# Mutations in a minibinder against a Sel1 repeat protein

The target is a Sel1 domain protein repeat-containing protein from Candidatus Amoebophilus asiaticus.

Target sequence: MYQYGESVDKDYVKVVGWYQKAAAQGLARAQHNLGILYANGRGINKDEEQAVAWHQKAAEQGNMYAQNNLGDMYHKGWGVEKNDIKALKWYERAASQGDAEVQYNLERMYYNGWG

Starting minibinder: QKKSAAGDENETEEERRARENGLPDDIEMLMRYQGVAIQRGNDELLRRASKKLLRALEAAEKAQ

Predicted complex (target, then binder):
Amino acid sequence: MYQYGESVDKDYVKVVGWYQKAAAQGLARAQHNLGILYANGRGINKDEEQAVAWHQKAAEQGNMYAQNNLGDMYHKGWGVEKNDIKALKWYERAASQGDAEVQYNLERMYYNGWG
Amino acid sequence: QKKSAAGDENETEEERRARENGLPDDIEMLMRYQGVAIQRGNDELLRRASKKLLRALEAAEKAQ
Repeated sequence: MYQYGESVDKDYVKVVGWYQKAAAQGLARAQHNLGILYANGRGINKDEEQAVAWHQKAAEQGNMYAQNNLGDMYHKGWGVEKNDIKALKWYERAASQGDAEVQYNLERMYYNGWG
Repeated sequence: QKKSAAGDENETEEERRARENGLPDDIEMLMRYQGVAIQRGNDELLRRASKKLLRALEAAEKAQ
């Protein structure tokens, strides 16, 4: 069984330290990645409420990946009360940035029978 | 559309680009690739992106 540090190397651990500093200074990409870390518990104790808080900060700054992840968290009820209206809102904001990957994710939602 | 079909084993765009083109030198792009690797559980991409990103961050800090 892998625990903190077993499947991650020392380069990863040092990068996490950089994220913590940069996120505190307002860098949206670091906030997004810190949210991912808290959601997954890799190198940091898993904490879904912290993940939502960091993803929300990055999403409010327009980081489309954080918007997408925040949509997932509302859709699944991870760290927040499940709310598909808010999930759609965040997914649509990510999609409005025109990235083909985000458009593909919306297509997957519709293809899976939603809507 | 360049991505693999939806379902199991489908790749994100970042995973496809990293497989086809390698990793860029840009810190912002490397942070994006690492984030994807963490979320996807892609340990190979995570190791590659983390290594290159750390080198770039340390170089940028020393240039201050």

All structures and binding outcomes here are computed predictions, and none comes from an experiment.

## D43N and L57V

With D43N and L57V, predicted binding is weaker than for the starting design. Binder D43 forms a salt bridge with target R42, which the neutral asparagine only grazes. V57 still rests against target W18, as the leucine does. The lost charge pair is a plausible cause, although neither mutation is tested alone.

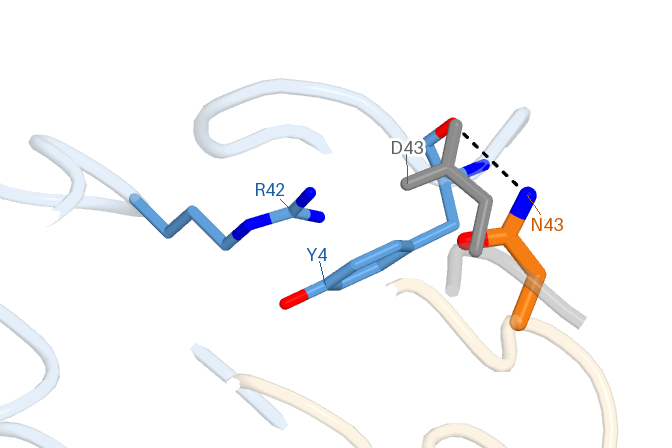
D43N near target Y4 and R42, with the old side chain in gray, the new one in orange and target residues in blue. Dashes in these pictures mark polar contacts in a single prediction; the description keeps to bonds found in a majority of the models.

## R47K

R47K leaves predicted binding essentially unchanged, and the starting design remains the running best. The pose shifts, but either positive side chain on helix 3 only brushes target D9.

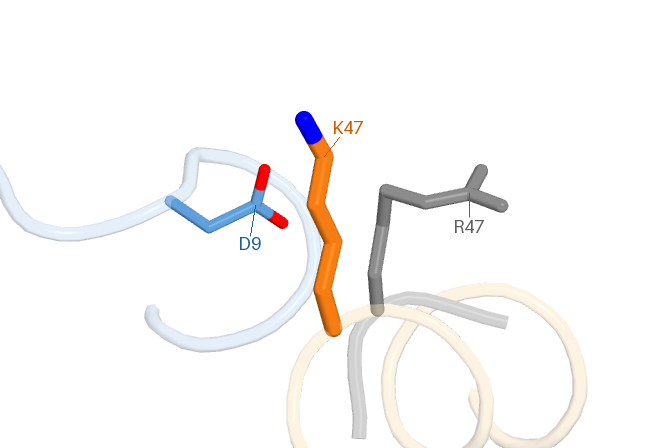
R47K beside target D9.

## A6E and L54E

Predicted binding is reduced by A6E with L54E. Binder A6 lies in a loop without steady target contact, whereas L54 packs against target D11, K14 and V15. A carboxylate beside D11 may be unfavorable, but the variant has no reliable pose in which to check this.

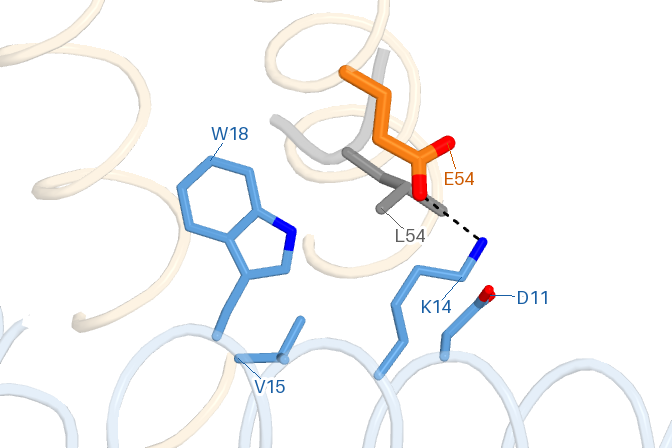
L54E with target D11, K14, V15 and W18.

## R47D and K51F

Combining R47D and K51F makes predicted binding much weaker. Binder R47 and K51 lie at the fringe of target D9 and D11, respectively. Replacing both positive charges, one with a negative charge, may spoil the match to this acidic patch, though the variant's placement is too uncertain to tell.

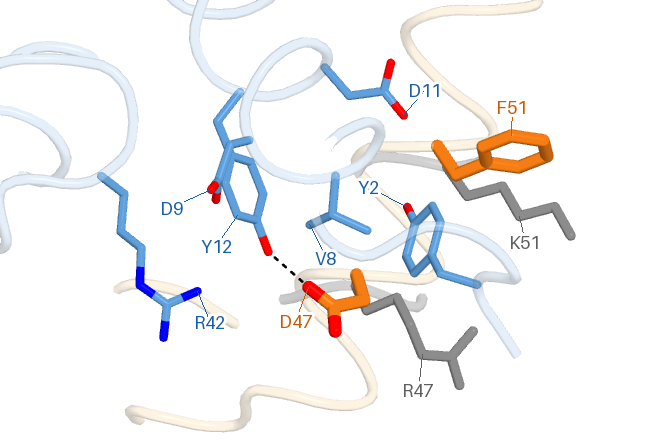
R47D and K51F with target Y2, V8, D9, D11, Y12 and R42.

## I38M and D43E

The I38M and D43E variant has weaker predicted binding and no dependable pose. Binder I38 sits among target Y12, I36, L37 and N40, while D43 pairs with target R42. Both mutations preserve chemical class but lengthen the side chain, suggesting that shape matters at one or both sites.

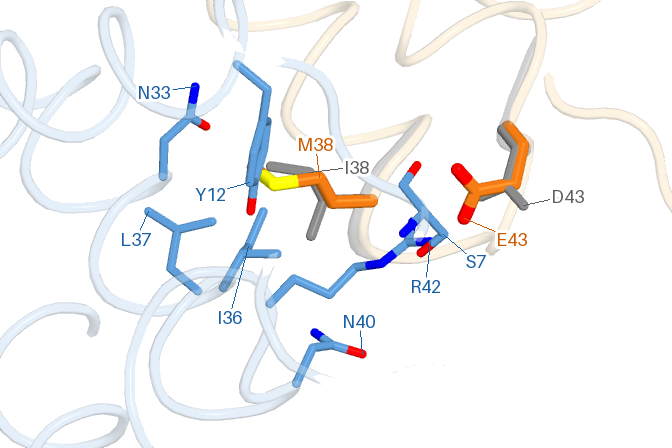
I38M and D43E laid onto the earlier pose, with target S7, Y12, N33, I36, L37, N40 and R42.

## E14Q

Predicted binding is about the same with E14Q. Binder E14, on helix 1, lies near the like charge of target E101. Glutamine removes that pairing and makes no steady contact in the shifted pose, so the repulsion probably costs little.

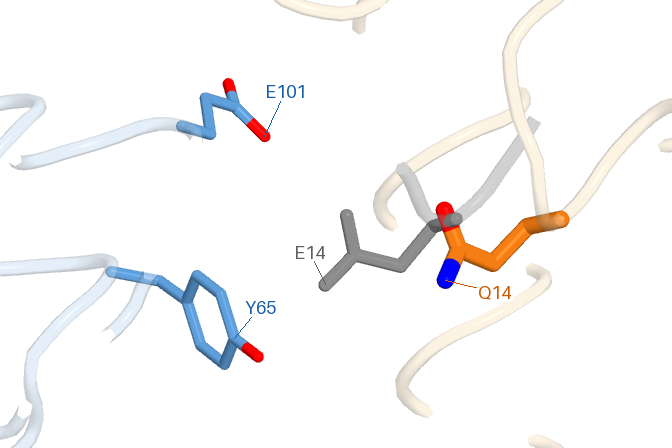
E14Q with target Y65 and E101.

## G35A and L57I

G35A with L57I improves predicted binding, and this variant becomes the running best. Binder G35 lightly touches target N33 and I36, and alanine extends that slight contact to H32. Its methyl group may fill a little space while stabilizing helix 2.

I57 keeps the packing against target W18, which gains binder M31 as a partner and loses E61. The same exchange occurs in the weaker variant containing L57V, so it is unlikely to explain the gain by itself.

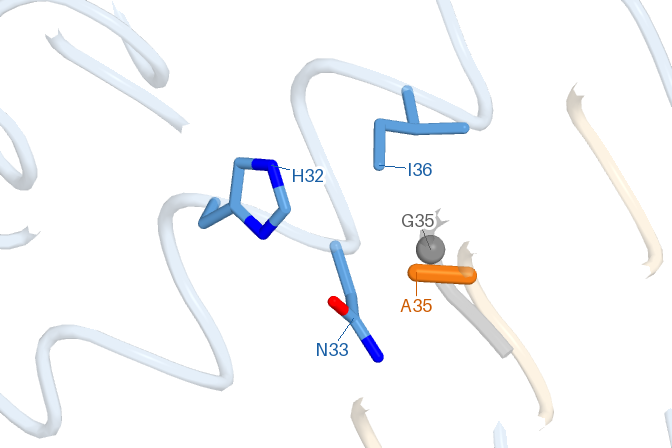
G35A with target H32, N33 and I36.

## R32E and L53V

Predicted binding is greatly reduced with R32E and L53V. Binder R32 packs against target Y65, whereas glutamate loses that contact and only skims R29. Binder E28 also loses its salt bridge to target R29. On helix 3, the shorter V53 retains target V15 but no longer reaches Y19. Any of these losses could contribute.

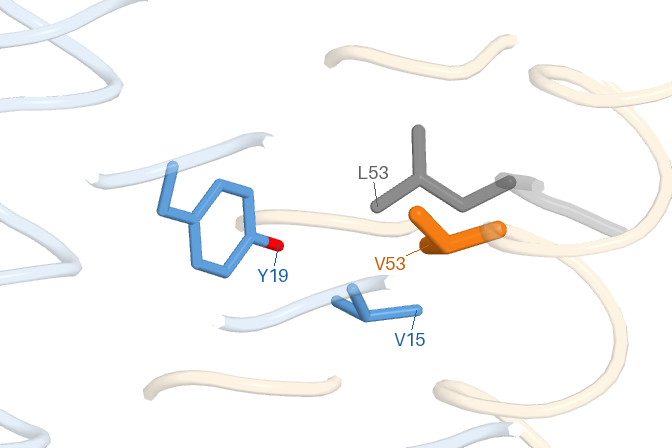
L53V with target V15 and Y19.

## L53Y

L53Y leaves predicted binding roughly unchanged. The tyrosine adds target W18 to the leucine's contacts with V15 and Y19, and binder E58 and E61 also meet W18 in the shifted pose. However, binder M31, Q34 and S50 lose packing against target W18, Y19 and Y12, respectively. Gains and losses appear to cancel, and L53 stays.

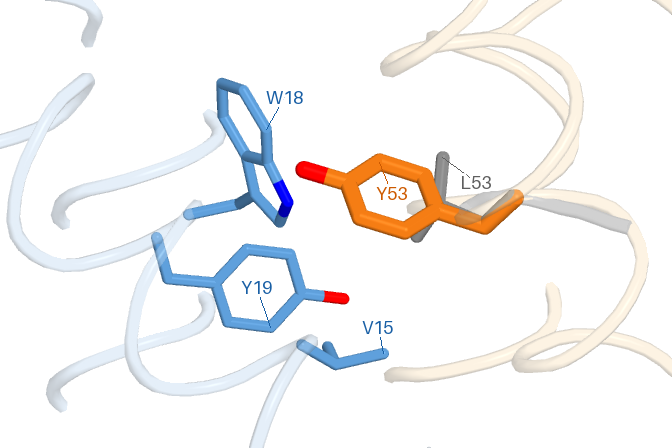
L53Y with target V15, W18 and Y19.

## R32L and E61Y

Together, R32L and E61Y give weaker predicted binding. The pose shifts, and L32 has no steady contact to replace the arginine's packing on target Y65. Binder Y61 lies against target W18, which the glutamate hardly reaches. The loss at Y65 may outweigh this added aromatic contact.

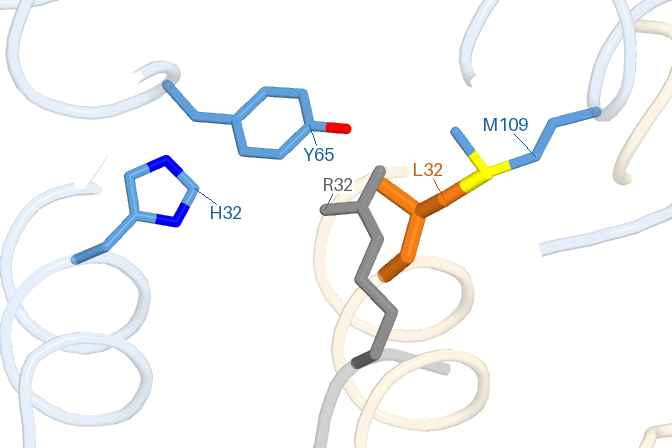
R32L with target H32, Y65 and M109.

## Q34H

Predicted binding is stronger with Q34H, which joins the running best. Like glutamine, histidine packs against target Y19 and hydrogen bonds to it, but its ring also reaches target Y12. As the pose adjusts, binder S50 gains packing on target D11. A flat, polar ring seems well suited to this site between tyrosines.

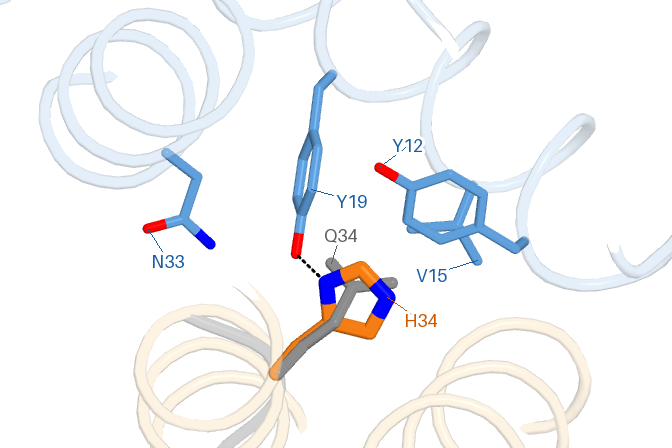
Q34H with target Y12, V15, Y19 and N33.

## R32F

With R32F, predicted binding is about level with the running best, which keeps R32. Phenylalanine gives up the arginine's hydrogen bond to target Y65 but preserves the packing. Since E32 and L32 both lose that packing in weaker variants, covering Y65 may matter more than carrying a positive charge.

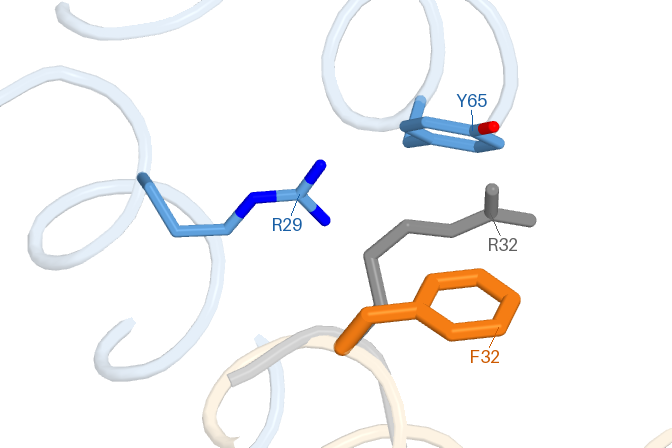
R32F with target R29 and Y65.

## H34Q and Q39E

H34Q with Q39E reduces predicted binding. Restoring glutamine at binder position 34 removes the contact with target Y12, and binder S50 loses its packing on target D11. E39 retains the packing on target I36 and adds a hydrogen bond to N69. Undoing Q34H could account for the decline, leaving the effect of Q39E uncertain.

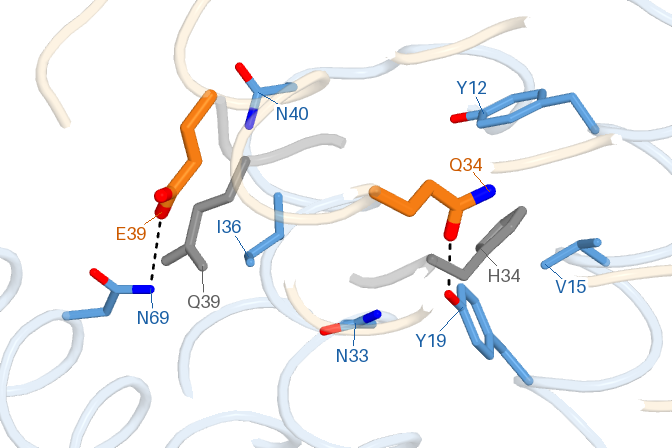
H34Q and Q39E with target Y12, V15, Y19, N33, I36, N40 and N69.

## L46F

Predicted binding is weaker for L46F. Both side chains pack against target Y12 and R42, but with phenylalanine the pose shifts and binder S50 loses its packing on target D11. The larger ring may keep helix 3 from seating as well.

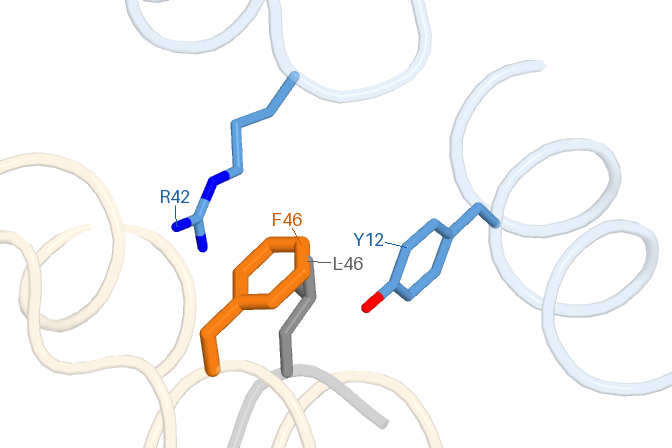
L46F with target Y12 and R42.

## I38F

I38F reduces predicted binding. The pose shifts, yet phenylalanine meets the same target residues as isoleucine: Y12, I36, L37, N40 and R42. The contacts alone do not explain the decline, although a preference for a compact, branched side chain would also fit the variant containing I38M.

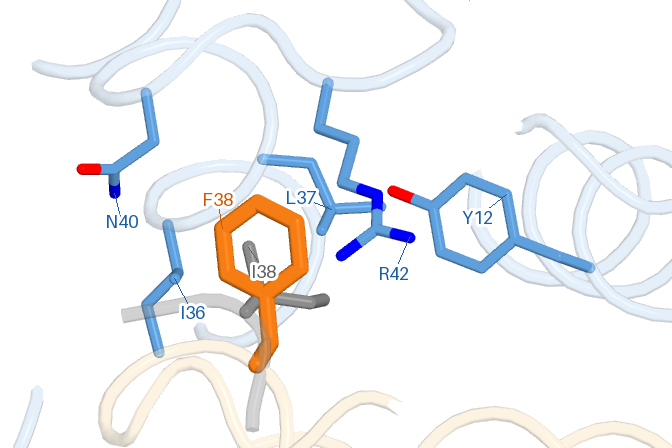
I38F with target Y12, I36, L37, N40 and R42.

## L46V and L54S

L46V and L54S together give stronger predicted binding, and both enter the running best. The smaller V46 keeps its contacts with target Y12 and R42. S54 gives up the leucine's packing on target K14 but hydrogen bonds to D11, an acid that should suit a hydroxyl better than the carboxylate of L54E.

In the shifted pose, binder E58 forms a salt bridge with target K14, while binder L53 loses contact with target Y19. Smaller side chains may let helix 3 settle into these polar interactions, but the two mutations' contributions cannot be separated.

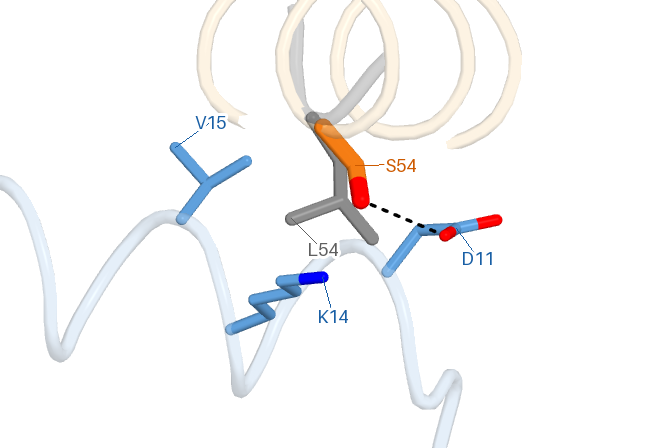
L54S with target D11, K14 and V15, the old binder laid onto the new pose.

## I57L

Predicted binding is effectively unchanged by I57L, so I57 stays. Either side chain packs against target W18. Their equivalence suggests that G35A supplies the earlier gain with L57I, although the surrounding sequence now differs.

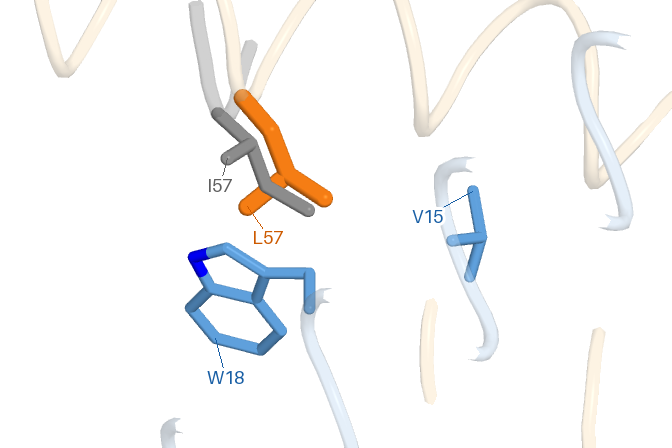
I57L with target V15 and W18.

## What the target wants from a binder

The overall best design carries Q34H, G35A, L46V, L54S and L57I. Its predicted binding is much stronger than that of the starting design, and its interface is modelled with confidence.

Final minibinder: QKKSAAGDENETEEERRARENGLPDDIEMLMRYHAVAIQRGNDELVRRASKKLSRAIEAAEKAQ

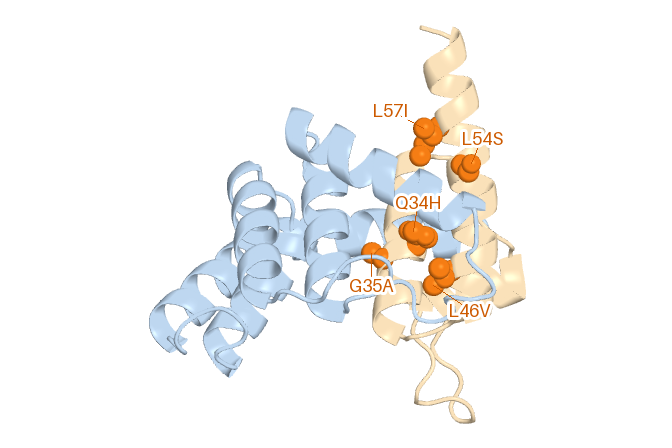
The final complex, with the target in pale blue, the binder in pale orange and side chains that differ from the start as orange spheres.

On binder helix 2, the predictions favor histidine at 34 between target Y12 and Y19, probably alanine at 35, and isoleucine at 38 against target Y12, I36 and L37. Position 32 appears to need a side chain that covers target Y65, such as arginine or phenylalanine. Binder M31, never varied, packs against target W18, Y19, R29 and A30.

On helix 3, they favor valine at 46 together with serine at 54, the latter bonding to target D11. Leucine or tyrosine serves at 53 against target V15, and leucine or isoleucine at 57 against target W18. Binder D43 and E58 complement target R42 and K14, while positive residues at 47 and 51 seem worth keeping near target D9 and D11.

The predictions disfavor phenylalanine at binder positions 38 and 46. Less certainly, because the evidence comes from paired mutations, they argue against replacing D43, shortening L53, uncovering target Y65, or placing acids at binder positions 47 and 54.